Target, the biotin carboxyl carrier protein of bacterial acetyl-CoA carboxylase: MADKKKETDVKKVRELVEMMKENDLVEIEIVDGENKILLKRPQPTQPVVNQVPMPAAPAAPQAPAPQAAAPAPAQAEAAPAQDEGLDEIIAPMVGTFYTAPSPDSDPYVKVGSKVDPDTVVCIVEAMKVMNEIKAETTGTIVEVLRKAGEAVEYGQPLFKVKPD

Starting nanobody: QVQLQESGGGLVQAGGSLRLSCATSTHSFSIKSMAWFRQAPGKEREFVAVLNTPNGRTDYANSVKNRFTISRDNAKNTVYLQMNSLKPEDTAVYYCAALTGNFWSIRPSRYGNWGQGTQVTVSS

Folding the sequences together gives this model.
């Protein structure tokens, strides 16, 4: 009669995991007096993005000549040494920064783009509301300071602009 | 319309210090940048210092770096310029300026709100 040692706890955990998988549950928490079991799993259809990032995606297109950066060191033009200062477009609110109206769209602006006060340069999404951000100044975009999907705070710089 | 009033100018010996003040009348929450500019006789108005109101970031002209400090007292709606180690070439009319757009600039042409100026004279 020598069974039933600690393996019982492991078996129960395995049963819970199976139940989670079969029912597409993401989280189960069981509290039994002084014991607490919390199980969480990544969503099966939205895989763990960090974990299997697809380094593997030899989808070929991955061999873009991403060094395009190299050919884009065009300081847009002679950053005239006599100017010294650049303007910055700043975030008017807290939210999530996006450079384009949708993931598949071209960005509103990029390095070298000319802007005027009414030019939309990005979106800041706050509370499910997409807020178009206008440049409110005139000049040429020299640098994009934030990445799409990045959180931004009030007053945080978003773009550097060489004023006309 | 933002109204700005400078004070604190005067005559001082080289190596001395002055503290300029710029009080704002209203709408301080709409101001995104406060800056100091100066204009010597016969010259164009030049940048001295700027403060980004939302996040407190500052920048300075190279000619005043490490000698001048811009700061703000939100409770008094006042921006200060502490000027140390003054030199005769610092002699100018100092102007306070405010910017209400959601951008940050060191160029005078971007600022639409100006005070009347306060004279600073540094004798050698």
């Amino acid at each position: 009669m020598a069974d039933k040692k600690k393996e019982t706890d492991v078996k129960k955990v395995r049963e819970l995991v199976e139940m989670m998988k079969e029912n597409d549950l993401v989280e189960i928490e069981i509290v039994d007096g002084e014991n607490k079991i919390l199980l969480k799993r990544p969503q099966p259809t939205q895989p763990v993005v960090n974990q299997v990032p697809m380094p593997a995606a030899p989808a070929a297109p991955q061999a873009p000549a991403p060094q395009a950066a190299a050919p884009a060191p065009a300081q847009a033009e002679a950053a005239p040494a006599q100017d010294e200062g650049l303007d910055e477009i700043i975030a008017p609110m807290v939210g999530t920064f996006y450079t384009a109206p949708s993931p598949d769209s071209d960005p509103y602006v990029k390095v070298g783009s000319k802007v005027d006060p009414d030019t939309v340069v990005c979106i800041v999404e706050a509370m499910k509301v997409m807020n178009e951000i206008k440049a409110e100044t005139t000049g040429t975009i020299v640098e994009v300071l934030r990445k799409a999907g990045e959180a931004v705070e009030y007053g945080q710089p978003l773009f550097k602009v060489k004023p006309d | 319309q933002v109204q700005l009033q400078e004070s604190g100018g005067g005559l001082v010996q080289a190596g001395g210090s002055l503290r300029l003040s710029c009080a704002t009348s209203t709408h301080s929450f709409s101001i995104k940048s406060m800056a100091w500019f100066r204009q010597a006789p016969g010259k164009e108005r030049e940048f001295v210092a700027v403060l980004n109101t939302p996040n407190g970031r500052t920048d300075y002209a190279n000619s005043v770096k490490n000698r001048f400090t811009i700061s703000r007292d939100n409770a008094k709606n006042t921006v200060y310029l502490q000027m140390n180690s003054l030199k005769p070439e610092d002699t100018a009319v100092y102007y306070c300026a405010a910017l209400t757009g959601n951008f940050w600039s060191i160029r005078p042409s971007r600022y639409g709100n100006w005070g009347q100026g306060t004279q600073v004279t540094v004798s050698s």

The site spans the target's D87–I90 strand, the residues leading into it, the loops around E136 and G155, and P163. The nanobody's CDR3 pairs backbone to backbone with the strand, while CDR2 meets Y154, G155 and E88. All replacements are in the nanobody, and numbering is sequential rather than by an antibody scheme. Structures and binding outcomes here are computed, not measured.

## Position 110

Problem: What does R110L do in CDR3?

Solution: It scores below the starting design. R110 forms a salt bridge with target D87, hydrogen-bonds to the T138 backbone and lies against P163. With leucine, no reliable pose emerges, perhaps because this version of the loop relies on those polar links.

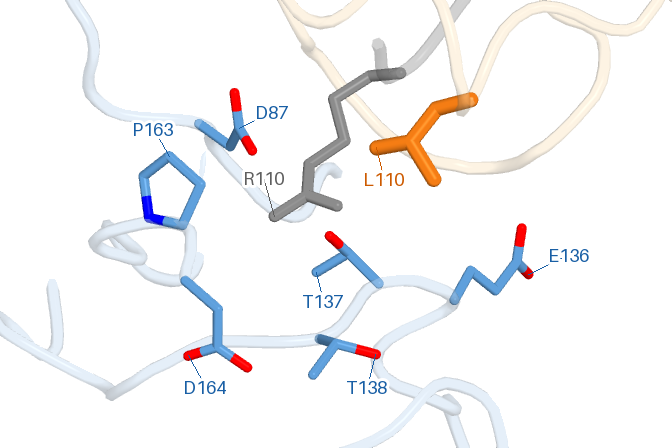
R110L near target D87, T138 and P163, with the old side chain gray, the new orange and target residues blue. Each close-up shows one of several predicted models, with close polar atoms joined by dashes; the text counts only contacts that most of the models share.

## Along CDR3

Problem: How does N102D+F103V+R110T fare?

Solution: It scores above the start and becomes the best design so far. The pose moves, and V103 adds target D87 to phenylalanine's contacts with E136 and T137. D102 keeps the backbone pairing with I90 but puts a negative charge beside E136, while T110 only grazes D87. No single replacement can be credited.

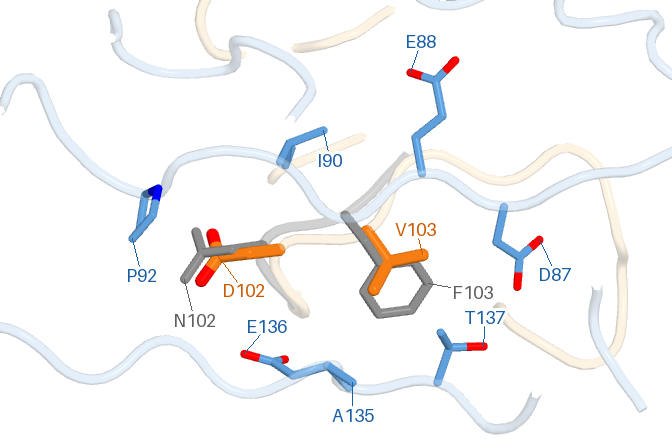
N102D+F103V among target D87, I90, E136 and T137.

## Across both loops

Problem: What follows from R57M+D59I+S105H?

Solution: This is a much poorer predicted binder, with no dependable pose. Nanobody D59 has no stable contact to lose, but R57 pairs with target E88 and S105 hydrogen-bonds to D87. Disturbing these partners of the acidic strand plausibly contributes.

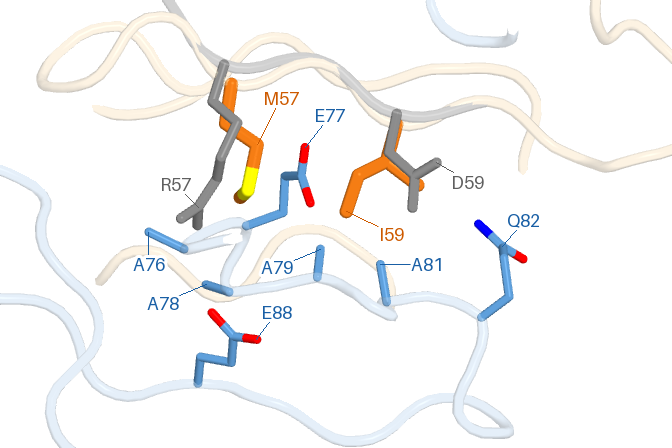
R57M+D59I near target A79, Q82 and E88.

## Position 103

Problem: What if V103F restores the original ring?

Solution: The variant scores far below the best design so far. V103 nestles against target D87, E136 and T137, whereas phenylalanine leaves the placement uncertain. The ring is accommodated in the starting design, so it may simply be too bulky for the altered loop.

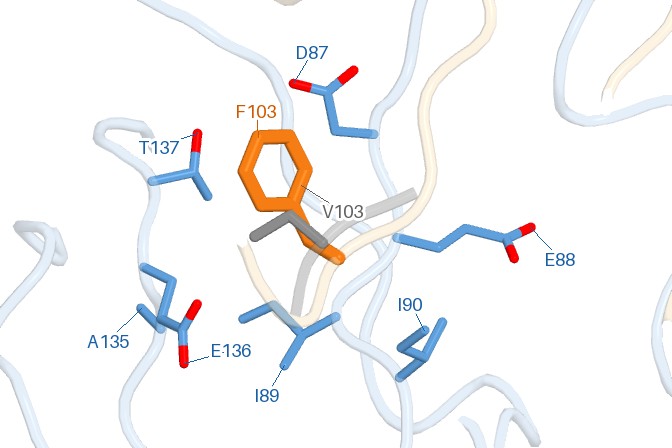
V103F beside target D87, E136 and T137.

## Positions 52, 54 and 103

Problem: How does N52Y+P54F+V103N compare?

Solution: It falls far below the best design so far, and no convincing complex forms. Nanobody N52 hydrogen-bonds to the target's G155 backbone, and P54 rests on Y154 and G155. Aromatic rings could crowd this close approach, though making position 103 polar could also be responsible.

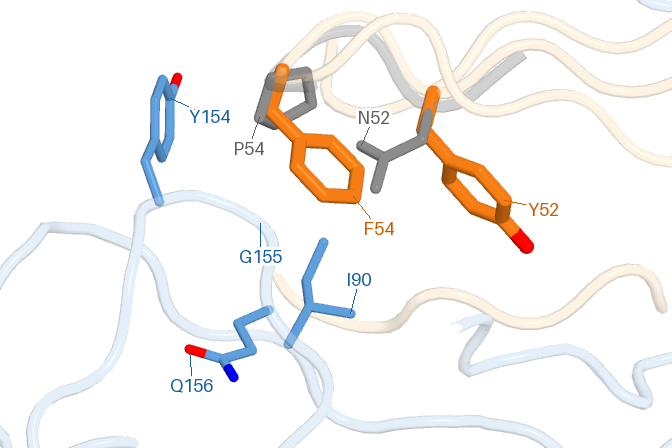
N52Y+P54F beside target Y154, G155 and Q156.

## Position 56

Problem: Does G56W matter in CDR2?

Solution: It scores about level with the best design so far and is not kept. Neither glycine nor tryptophan touches the target consistently, which probably explains the indifference.

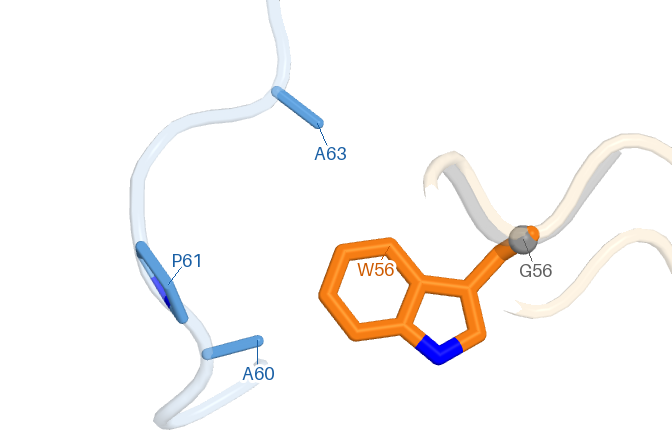
G56W with target A60, P61 and A63.

## Position 104

Problem: What comes of W104Y in CDR3?

Solution: Tyrosine gives a better predicted binder and is carried forward. Both residues pair with the backbone of target E88 and pack against that residue. The pose adjusts, but the contacts do not explain the gain.

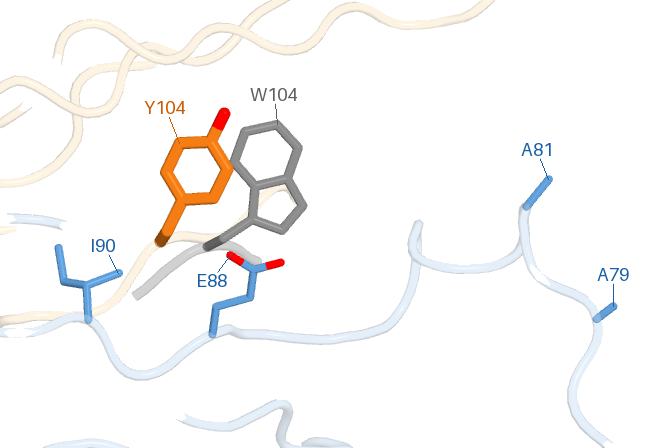
W104Y near target E88 and I90.

## Position 102

Problem: What happens when D102N brings back the amide?

Solution: The variant scores above the best design so far and replaces it. N102 keeps aspartate's contacts with target I90 and P92 and now hydrogen-bonds to E136, likely turning repulsion between acids into attraction. Elsewhere, nanobody K32 reaches Y154, and R107 gains a salt bridge with D87.

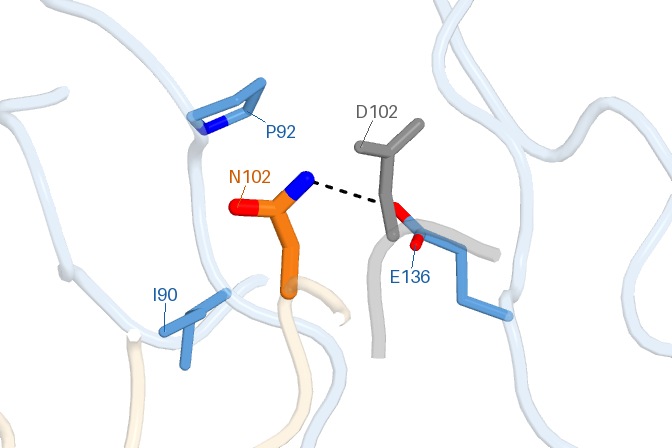
D102N with target I90, P92 and E136.

## Positions 57, 104 and 105

Problem: Where does R57Y+Y104R+S105V land?

Solution: It scores far below the best design so far, without a trustworthy pose. Tyrosine cannot reproduce R57's salt bridge with target E88, valine lacks the hydroxyl that S105 offers D87, and Y104's ring leaves E88. Any of these could matter.

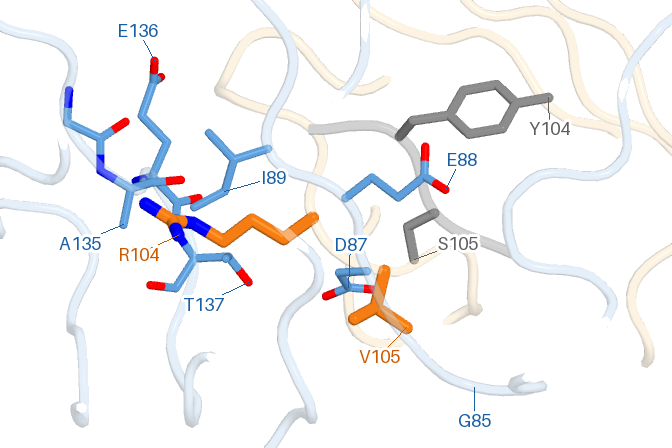
Y104R+S105V near target D87, E88 and I89.

## Position 101

Problem: What is the effect of G101K in CDR3?

Solution: Predicted binding is essentially unchanged, so glycine stays. Lysine packs against target E136, which glycine only brushes. Nanobody K32 loses Y154 and R107 loses G85, however, possibly cancelling any benefit.

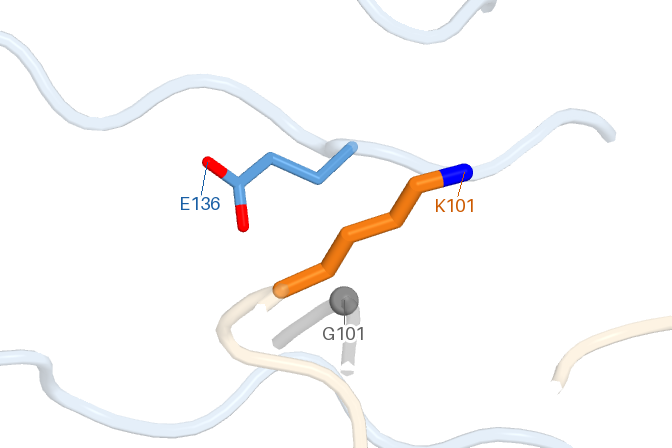
G101K beside target E136.

## Positions 103 to 105

Problem: How does V103L+Y104P+S105L perform?

Solution: The result is a far poorer predicted binder that cannot be placed with confidence. Proline lacks the backbone NH available to Y104 for pairing with target E88, and leucine cannot replace S105's hydrogen bond to D87. Both are plausible causes, and L103 cannot be judged separately.

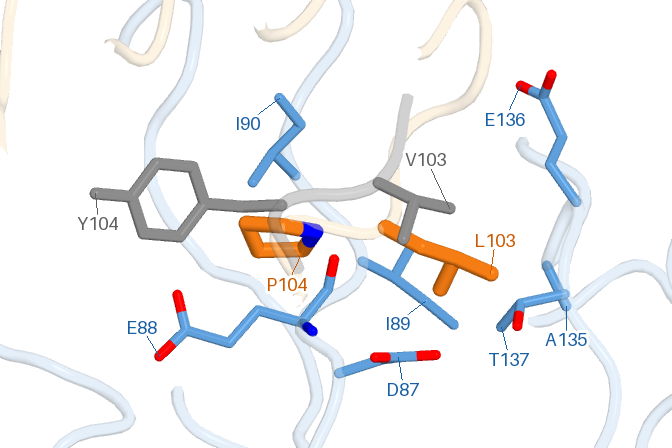
V103L+Y104P near target D87, E88 and T137.

## Position 110 again

Problem: What does T110L change?

Solution: The variant roughly ties with the best design so far, and threonine remains. T110 by now hydrogen-bonds to target D87, while leucine leans on T137 in a shifted pose. Nanobody R107 gains a hydrogen bond to T137 but leaves G85, and V103 loses T137. Leucine's different outcome here and in the starting design suggests that the surrounding loop matters.

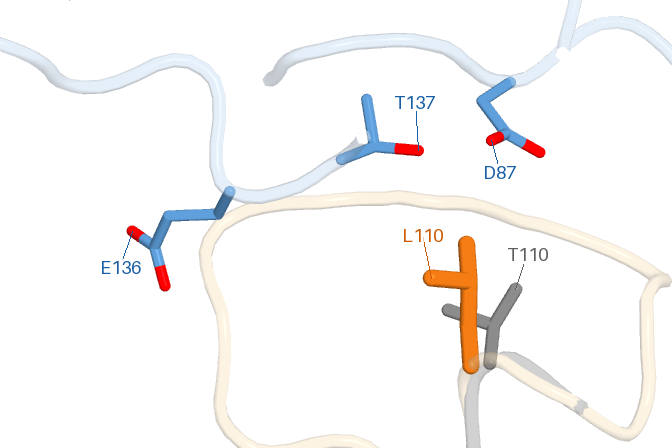
T110L near target D87, E136 and T137.

## Positions 54 and 104

Problem: What does P54L+Y104W bring?

Solution: It scores far below the best design so far. L54 still touches target Y154 and G155, and W104 still pairs with E88, but the pose moves and nanobody K32 loses Y154. Tryptophan's earlier showing suggests it contributes, though leucine's share is unknown.

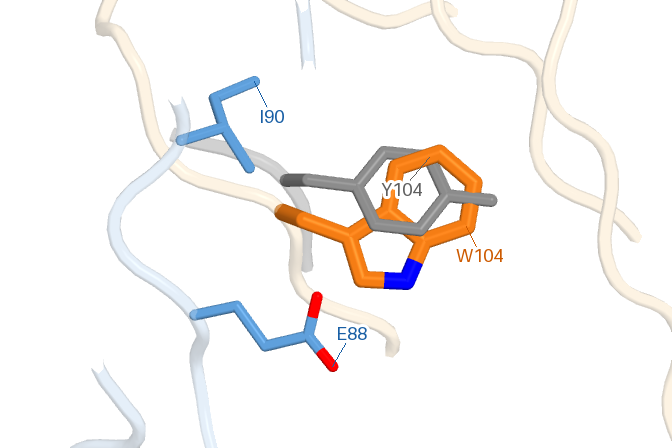
Y104W with target E88 and I90.

## Position 59

Problem: How does D59F fare in CDR2?

Solution: Phenylalanine makes a much poorer predicted binder. It reaches target Q82 and D83, where aspartate has no lasting contact. The nanobody shifts and R107 loses its salt bridge with D87, so the new packing may come at the expense of the main interface.

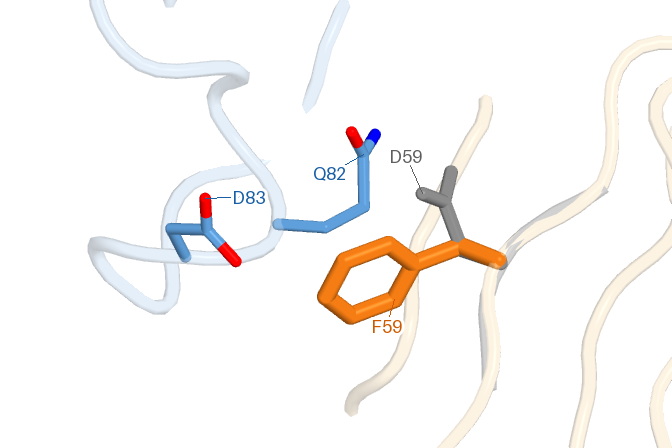
D59F beside target Q82 and D83.

## Positions 101 and 103

Problem: What results from G101K+V103I?

Solution: The pair scores above the best design so far, and both replacements are kept. K101 packs against target E136, while I103 retains valine's contacts with D87 and T137 and trades E136 for the hydrophobic I89. Since G101K alone makes little difference, isoleucine's longer reach probably drives the gain, perhaps with help from lysine.

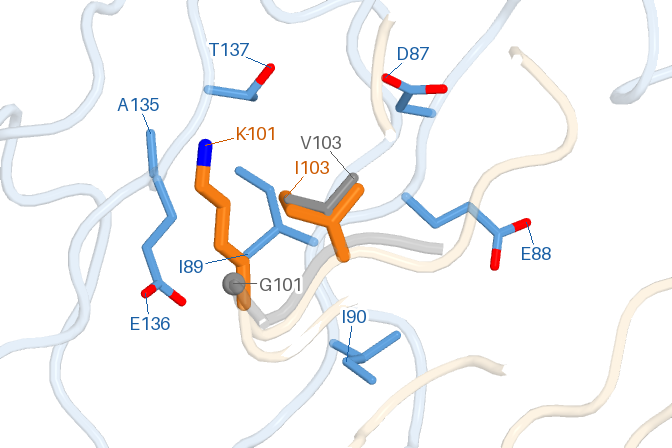
G101K+V103I among target D87, I89, E136 and T137.

## Position 105

Problem: What does S105K do next to an acidic residue?

Solution: It scores far below the best design so far. S105 hydrogen-bonds to target D87, but lysine yields no credible pose despite its complementary charge. The space probably suits a short polar side chain.

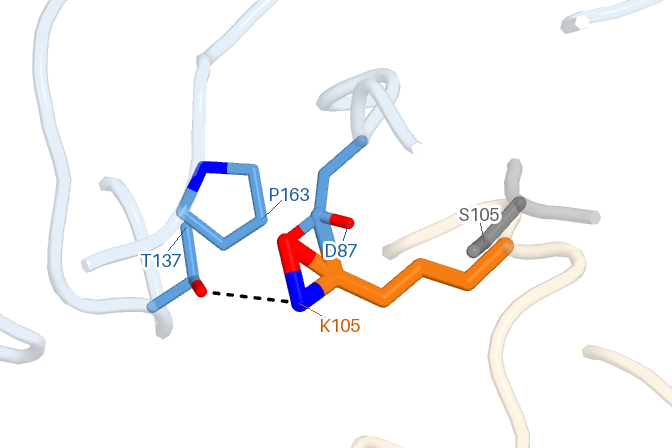
S105K near target D87, T137 and P163.

## Position 104 again

Problem: How does Y104T compare?

Solution: Threonine gives a far poorer predicted binder. It preserves the backbone pairing with target E88 but loses tyrosine's packing there. As the pose shifts, nanobody I106 gains G85 and T110 loses its hydrogen bond to D87. Backbone pairing alone appears insufficient.

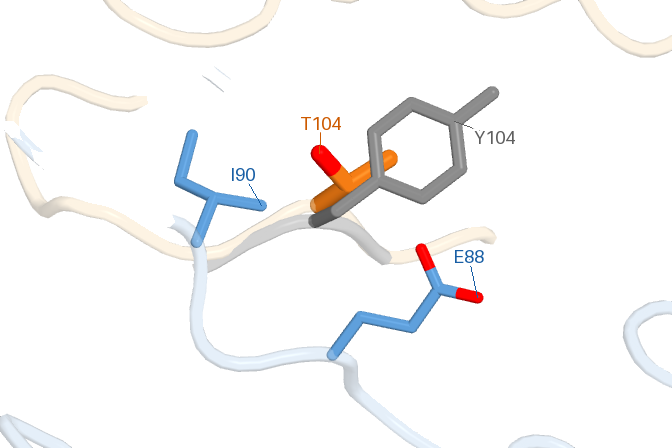
Y104T with target E88 and I90.

## What the target wants

The best design overall carries G101K+F103I+W104Y+R110T. It scores far above the start, and its interface is predicted with confidence.

Its sequence: QVQLQESGGGLVQAGGSLRLSCATSTHSFSIKSMAWFRQAPGKEREFVAVLNTPNGRTDYANSVKNRFTISRDNAKNTVYLQMNSLKPEDTAVYYCAALTKNIYSIRPSTYGNWGQGTQVTVSS

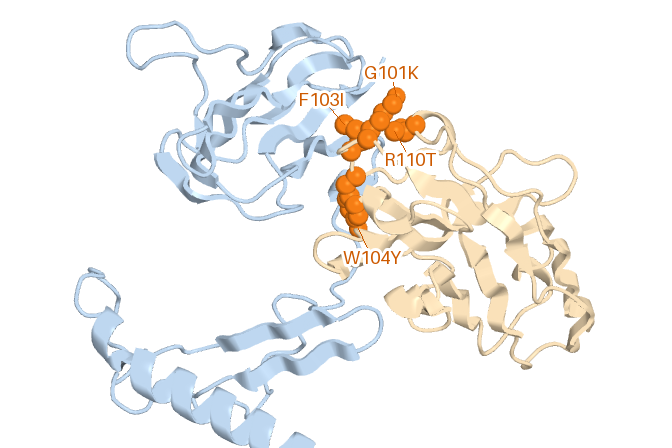
The final complex, with the target pale blue, the nanobody pale orange and side chains that differ from the start as orange spheres.

The predictions favor a CDR3 that pairs its backbone with target I90 and E88 through positions 102 and 104. Position 102 suits a neutral amide that hydrogen-bonds to E136. Position 103 suits a medium, branched hydrophobic side chain, with isoleucine reaching I89. Tyrosine does best among the residues tried at 104, and the small, polar S105 serves D87, joined by R107 and T110. Positions 101 and 110 allow some variation.

In CDR2, the modelled interface keeps R57 paired with target E88, N52 and N55 bonded to the G155 backbone, and P54 against Y154, beside K32 from CDR1. These roles rest mainly on the structures, since none is tested by a lone replacement.

In the refined loop, the predictions argue against an acid at 102, phenylalanine at 103, threonine at 104 and a long side chain at 105. They also disfavor phenylalanine at 59, whose added packing accompanies a displaced pose and a lost salt bridge.